# Mutating a minibinder against a DNA-binding HTH protein

The target is a DNA-binding HTH domain-containing protein from unclassified Dolichocephalovirinae, possibly just one domain of it.

Target sequence: MGRPATVDPMDVVAFVRAGNLAAEAARQFNISRVRVRQILLDKAPDLIPNKPRNVPRDEARAMKRRQKNLMKETLDALTSTQTKVEAAAKLDLTVSGLNSRIARLGIEHKVALEDRTADLKERTRKALKAAPSKAQAARDLGISPSGLNSRIERFGLVDPFNPLLAANG

Starting binder: SSREKIELLDFAFFYSPEDQEALLEQLEEAGEEELAEMLRRVIEAIARIIAEGKAAGLSDEEIDDRIADFLFELVQEVRAS

Every structure and effect described here is a model's prediction, unverified by experiment.

## p.Phe11His and p.Gln26Phe

Binder Phe11 rests on target Pro52, and binder Gln26 on target Arg57. Assume p.Phe11His and p.Gln26Phe are introduced. Is binding predicted to drop?

No, it is predicted to stay about level. His11 still meets Pro52, so another ring seems to serve, while Phe26 finds no lasting partner. The starting binder remains the parent sequence, on which the next trial builds.

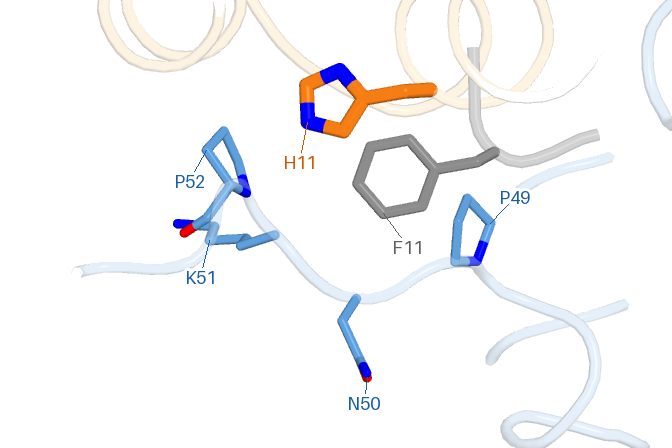
The p.Phe11His mutation beside target Pro49 to Pro52, with the old side chain gray, the new one orange and target residues blue. These views use one predicted model apiece and draw its polar contacts as dashes; the text goes by what most predictions agree on, which may be fewer bonds.

## p.Glu28Asn and p.Ala68Phe

Binder Glu28 has no steady target contact, and Ala68 grazes target Ala23 and Arg33. Do p.Glu28Asn and p.Ala68Phe weaken or strengthen the association?

They are predicted to weaken it greatly, leaving no reliable pose. A phenyl ring may not fit where a methyl group sat, though Asn28 could also contribute.

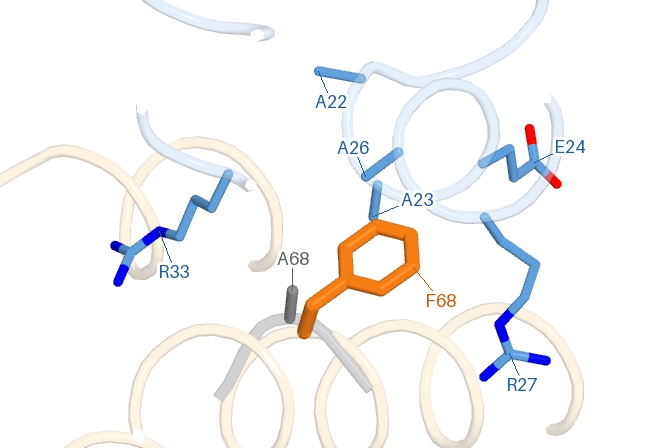
The p.Ala68Phe variant overlaid on the parent pose, near target Ala23, Arg27 and Arg33.

## p.Phe13Tyr and p.Leu23Gln

Binder Phe13 nestles among target Ala22, Ala23, Ala26, Arg33, Val36 and Arg37, its backbone hydrogen-bonded to both arginines. Binder Leu23 touches target Pro52. Do p.Phe13Tyr and p.Leu23Gln leave the target more firmly bound?

No, far less firmly in the prediction, and the binder cannot be placed with confidence. Both mutations add polarity at greasy contacts, so either could be responsible.

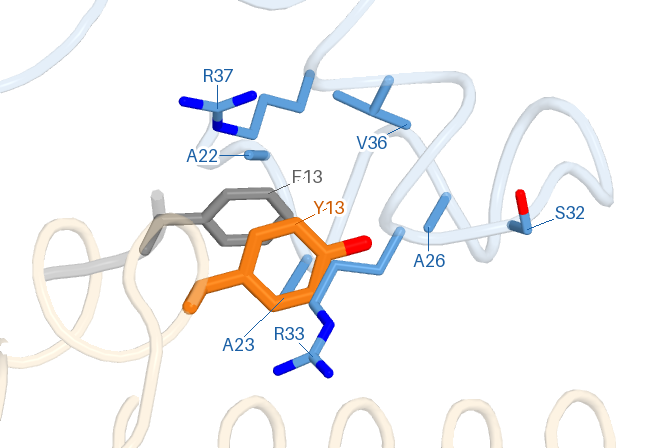
The p.Phe13Tyr mutation among target Ala22, Ala26, Arg33 and Val36.

## p.Ile67Ser and p.Phe72Leu

Binder Ile67 brushes target Arg33, while Phe72 lies across target Ala23, Glu24 and Arg27. How would p.Ile67Ser and p.Phe72Leu change the interaction?

They are expected to weaken it. The smaller residues keep the same neighbors, but binder Phe13 loses touch with target Ala26 and its packing against Arg37, and binder Gln76 no longer hydrogen-bonds to target Glu24. Removing hydrophobic bulk from this helix may loosen the surrounding fit.

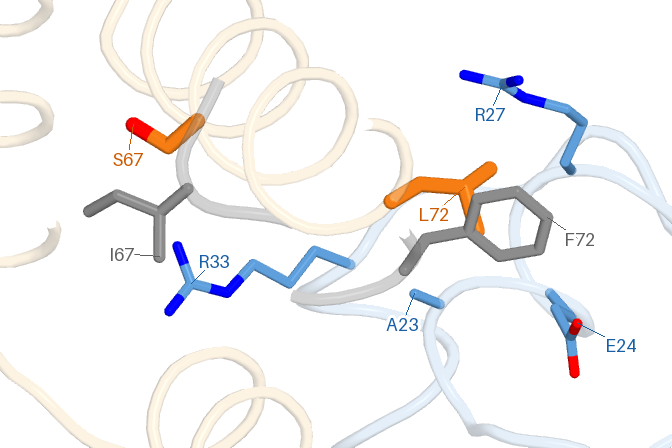
The p.Phe72Leu and p.Ile67Ser mutations facing target Ala23, Glu24, Arg27 and Arg33.

## p.Phe13Tyr and p.Phe72Tyr

Binder Phe13 fills the pocket by target Val36, and Phe72 covers target Ala23, Glu24 and Arg27. Suppose p.Phe13Tyr and p.Phe72Tyr give each a hydroxyl. Is binding predicted to fall?

Yes, steeply, with no dependable pose. Both variants containing Tyr13 fare this way, suggesting that the pocket cannot accommodate its hydroxyl, although it is never tested alone.

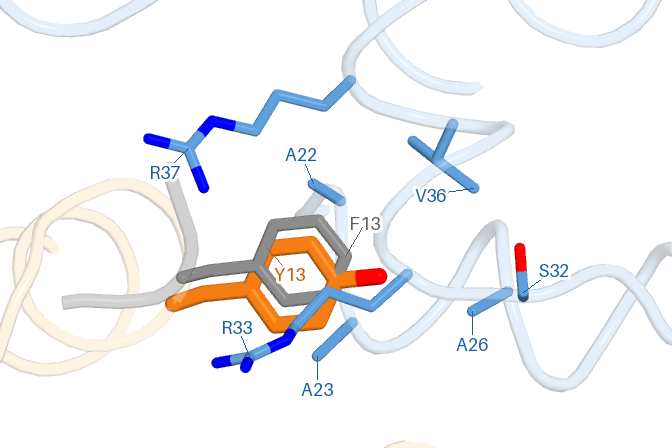
The p.Phe13Tyr mutation surrounded by target Ala23, Ala26, Val36 and Arg37.

## p.Glu21Trp and p.Leu71Phe

Binder Glu21 makes no lasting target contact, and Leu71 only skims target Ala23. Does the variant with p.Glu21Trp and p.Leu71Phe associate more weakly or more strongly?

Much more weakly, the model predicts, and it settles on no convincing pose. The old contacts do not explain this, though the larger rings might disturb the binder's own packing.

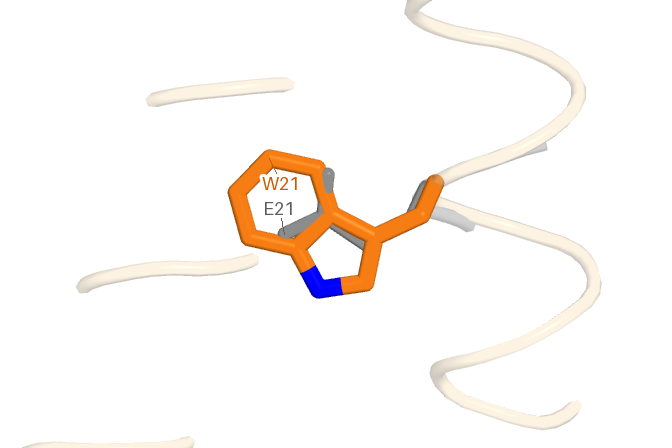
The p.Glu21Trp variant overlaid on the parent pose, with no target residue close enough to draw.

## p.Glu21Arg and p.Ala68Ser

Binder Glu21 has no regular target partner, and Ala68 sits at the edge of target Ala23 and Arg33. Is the target held more firmly with p.Glu21Arg and p.Ala68Ser?

Yes, the predicted hold is firmer, and this becomes the parent sequence. Ser68 now packs against Arg33, perhaps filling a gap too small for phenylalanine. Arg21 has no steady target contact, but an indirect contribution is possible.

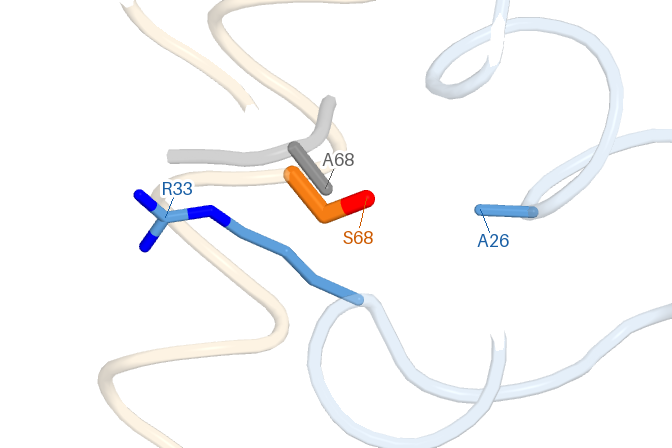
The p.Ala68Ser mutation next to target Ala26 and Arg33.

## p.Ile6Leu and p.Ala22Gln

Binder Ile6 leans on target Leu21, and binder Ala22 just reaches target Arg57. What would p.Ile6Leu and p.Ala22Gln do to the interaction?

They are predicted to strengthen it, and both join the parent sequence. Leu6 keeps the Leu21 contact, Gln22 hydrogen-bonds to target Asn54, and binder Asp10 gains a hydrogen bond to the backbone of target Ala22. These polar links may explain the gain, which cannot be assigned to either mutation.

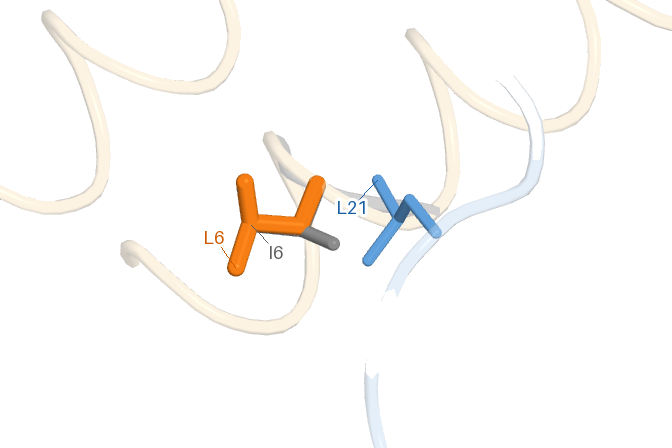
The p.Ile6Leu mutation beside target Leu21, with the earlier binder overlaid on the new pose.

## p.Asp65Gln and p.Val75His

Binder Asp65 lightly touches target Ser32, and Val75 sits against target Leu21 and Glu24. Assume p.Asp65Gln and p.Val75His are made. Is binding predicted to drop?

Yes, sharply. Gln65 stays peripheral, while His75 keeps Leu21 but loses Glu24. Hydrogen bonds from binder Gln76 to target Glu24 and from binder Arg79 to the target Gly19 backbone disappear, as does binder Phe13's packing on target Arg37. A bulkier, polar ring may pry this helix away.

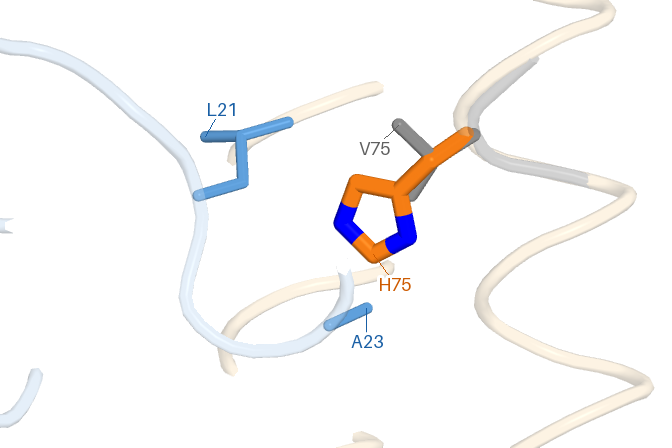
The p.Val75His mutation near target Leu21 and Ala23, with the earlier binder overlaid on the new pose.

## p.Phe11Asn and p.Glu25Asp

Binder Phe11 touches target Pro52, while Glu25 has no stable target contact in this parent sequence. Do p.Phe11Asn and p.Glu25Asp weaken or strengthen the association?

Neither appreciably, according to the prediction, so they are not kept. Asn11 retains Pro52 and hydrogen-bonds to the target Asn50 backbone, and Asp25 forms a salt bridge with target Arg57. Binder Asp19 loses its salt bridge to target Lys51, however, so gains and losses may cancel.

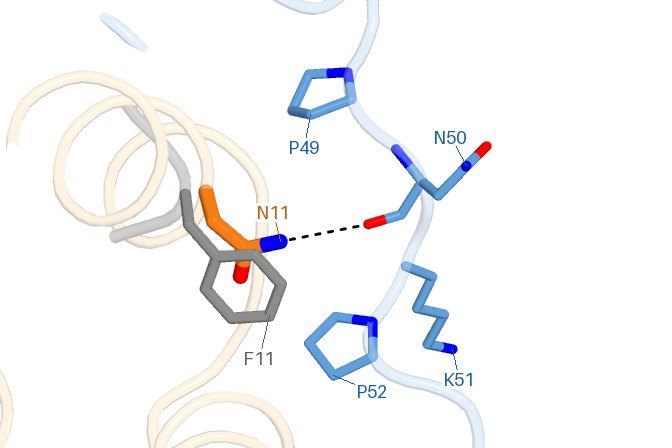
The p.Phe11Asn mutation alongside target Asn50, Lys51 and Pro52.

## p.Phe14Val and p.Glu25Ser

Binder Phe14 contacts target Ala22, Arg37, Leu40, Ile48 and Pro49, whereas Glu25 has no steady partner. Do p.Phe14Val and p.Glu25Ser leave the target more firmly bound?

No, less firmly in the model. Val14 misses Ala22 and Leu40, and neighboring Phe13 stops packing on target Arg37. Ser25 stays unengaged, so the likelier cause is that valine is too short for this hydrophobic hollow.

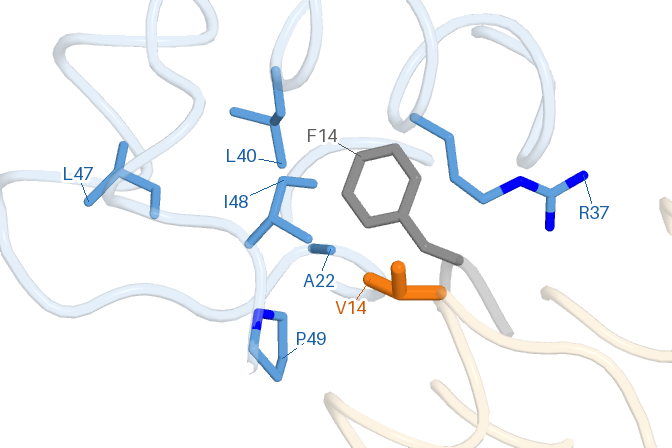
The p.Phe14Val mutation among target Ala22, Arg37, Leu40, Ile48 and Pro49.

## p.Asp10Gln and p.Glu25Arg

Binder Asp10 touches target Leu21 and hydrogen-bonds to the target Ala22 backbone, while Glu25 remains unpaired. How would p.Asp10Gln and p.Glu25Arg change the interaction?

They are expected to strengthen it, and the variant becomes the parent sequence. Gln10 preserves Asp10's contacts and also reaches target Pro49. A longer, uncharged side chain plausibly suits these nonpolar neighbors, though Arg25, with no steady target contact, could help indirectly.

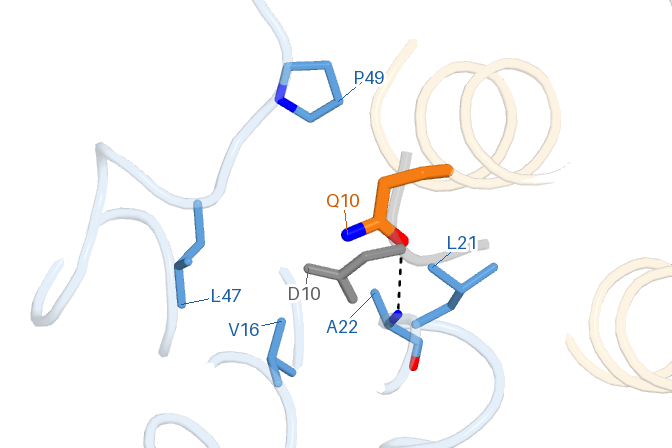
The p.Asp10Gln mutation near target Leu21, Ala22 and Pro49.

## p.Phe14Leu and p.Tyr15Gln

Binder Phe14 occupies the hollow by target Leu40. Tyr15 lies along target Ile48, Pro49 and Lys51 and hydrogen-bonds to the Pro49 backbone. With p.Phe14Leu and p.Tyr15Gln, is binding predicted to decline?

No, it is predicted to stay roughly level, and the parent sequence stands. Leu14 reaches all of Phe14's partners, apparently having the length valine lacks, and takes over Phe13's backbone hydrogen bond to target Arg37. Gln15 keeps the Pro49 hydrogen bond but gives up the ring's packing.

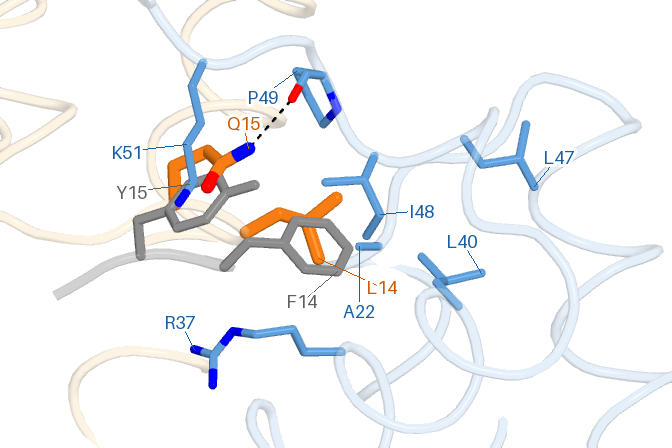
The p.Phe14Leu and p.Tyr15Gln mutations beside target Arg37, Leu40, Pro49 and Lys51.

## p.Leu23Gln and p.Asp64Tyr

Binder Leu23 rests on target Pro52, and Asp64 packs and forms a salt bridge with target Arg33. Do p.Leu23Gln and p.Asp64Tyr weaken or strengthen the association?

They weaken the predicted association greatly. Gln23 still meets Pro52, but Tyr64 only grazes target Arg33 and Val34. The binder shifts, making some new contacts but losing the backbone hydrogen bonds from its Ala12 to Arg33 and its Phe13 to target Arg37. The lost charge pair is a plausible cause, although Gln23 also appears in another variant that fares very poorly.

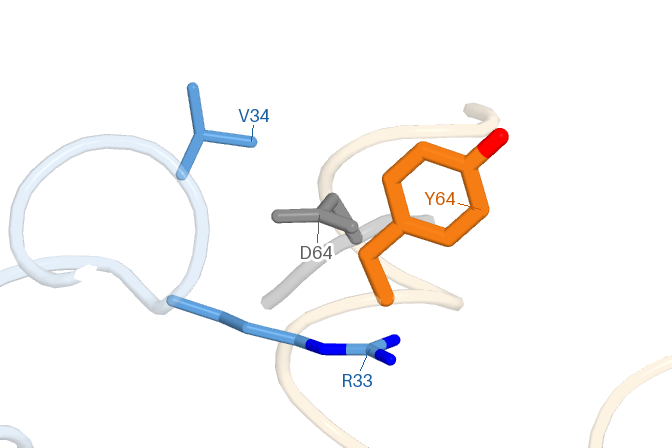
The p.Asp64Tyr mutation facing target Arg33 and Val34.

## p.Phe13Leu and p.Asp69Glu

Binder Phe13 reaches into the pocket by target Ala26 and Val36, and Asp69 forms a salt bridge with target Arg27. Is the target bound more firmly with p.Phe13Leu and p.Asp69Glu?

No, far less firmly in the prediction. Glu69 preserves the salt bridge, but Leu13 loses target Ala26, Val36 and Arg37, and binder Ala12 loses its backbone hydrogen bond to target Arg33. Leucine seems to underfill a pocket that tyrosine may overfill.

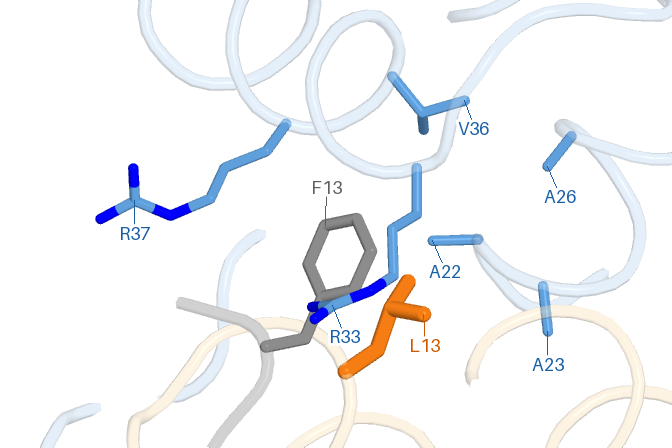
The p.Phe13Leu mutation among target Ala26, Arg33, Val36 and Arg37.

## The resulting binder

The best design carries p.Ile6Leu, p.Asp10Gln, p.Glu21Arg, p.Ala22Gln, p.Glu25Arg and p.Ala68Ser. It has a confidently modelled interface and is predicted to bind far better than the starting binder.

Final binder: SSREKLELLQFAFFYSPEDQRQLLRQLEEAGEEELAEMLRRVIEAIARIIAEGKAAGLSDEEIDDRISDFLFELVQEVRAS

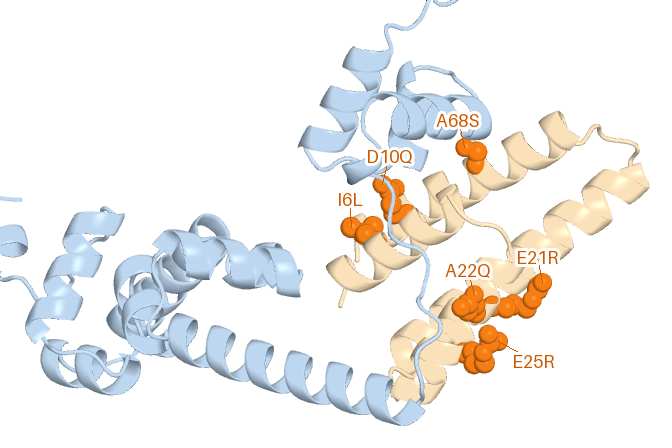
The final complex, with the target pale blue, the binder pale orange and side chains that differ from the start as orange spheres.

## What this target wants

The predictions favor a hydrophobic center: phenylalanine at binder position 13, in the pocket by target Ala26 and Val36, and phenylalanine or leucine at 14, reaching target Leu40. The backbone of binder residues 12 and 13 anchors this center to target Arg33 and Arg37.

Around it, they favor binder Leu6, Gln10 and Val75 against target Leu21, Phe72 over target Ala23, and a small residue such as serine at 68. Binder Asp64 and an acid at 69 complement target Arg33 and Arg27, while binder Gln76 and Arg79 pair with target Glu24. Binder Gln22 and Leu23 finish against target Pro52, and positions 11 and 15 tolerate the polar replacements tried.

Since mutations come in pairs, the cautions are inferences. The predictions argue against tyrosine or leucine at binder position 13, valine at 14, glutamine at 23, losing the acid at 64, shrinking 67 and 72 together, and adding bulky rings at 68, 71 or 75.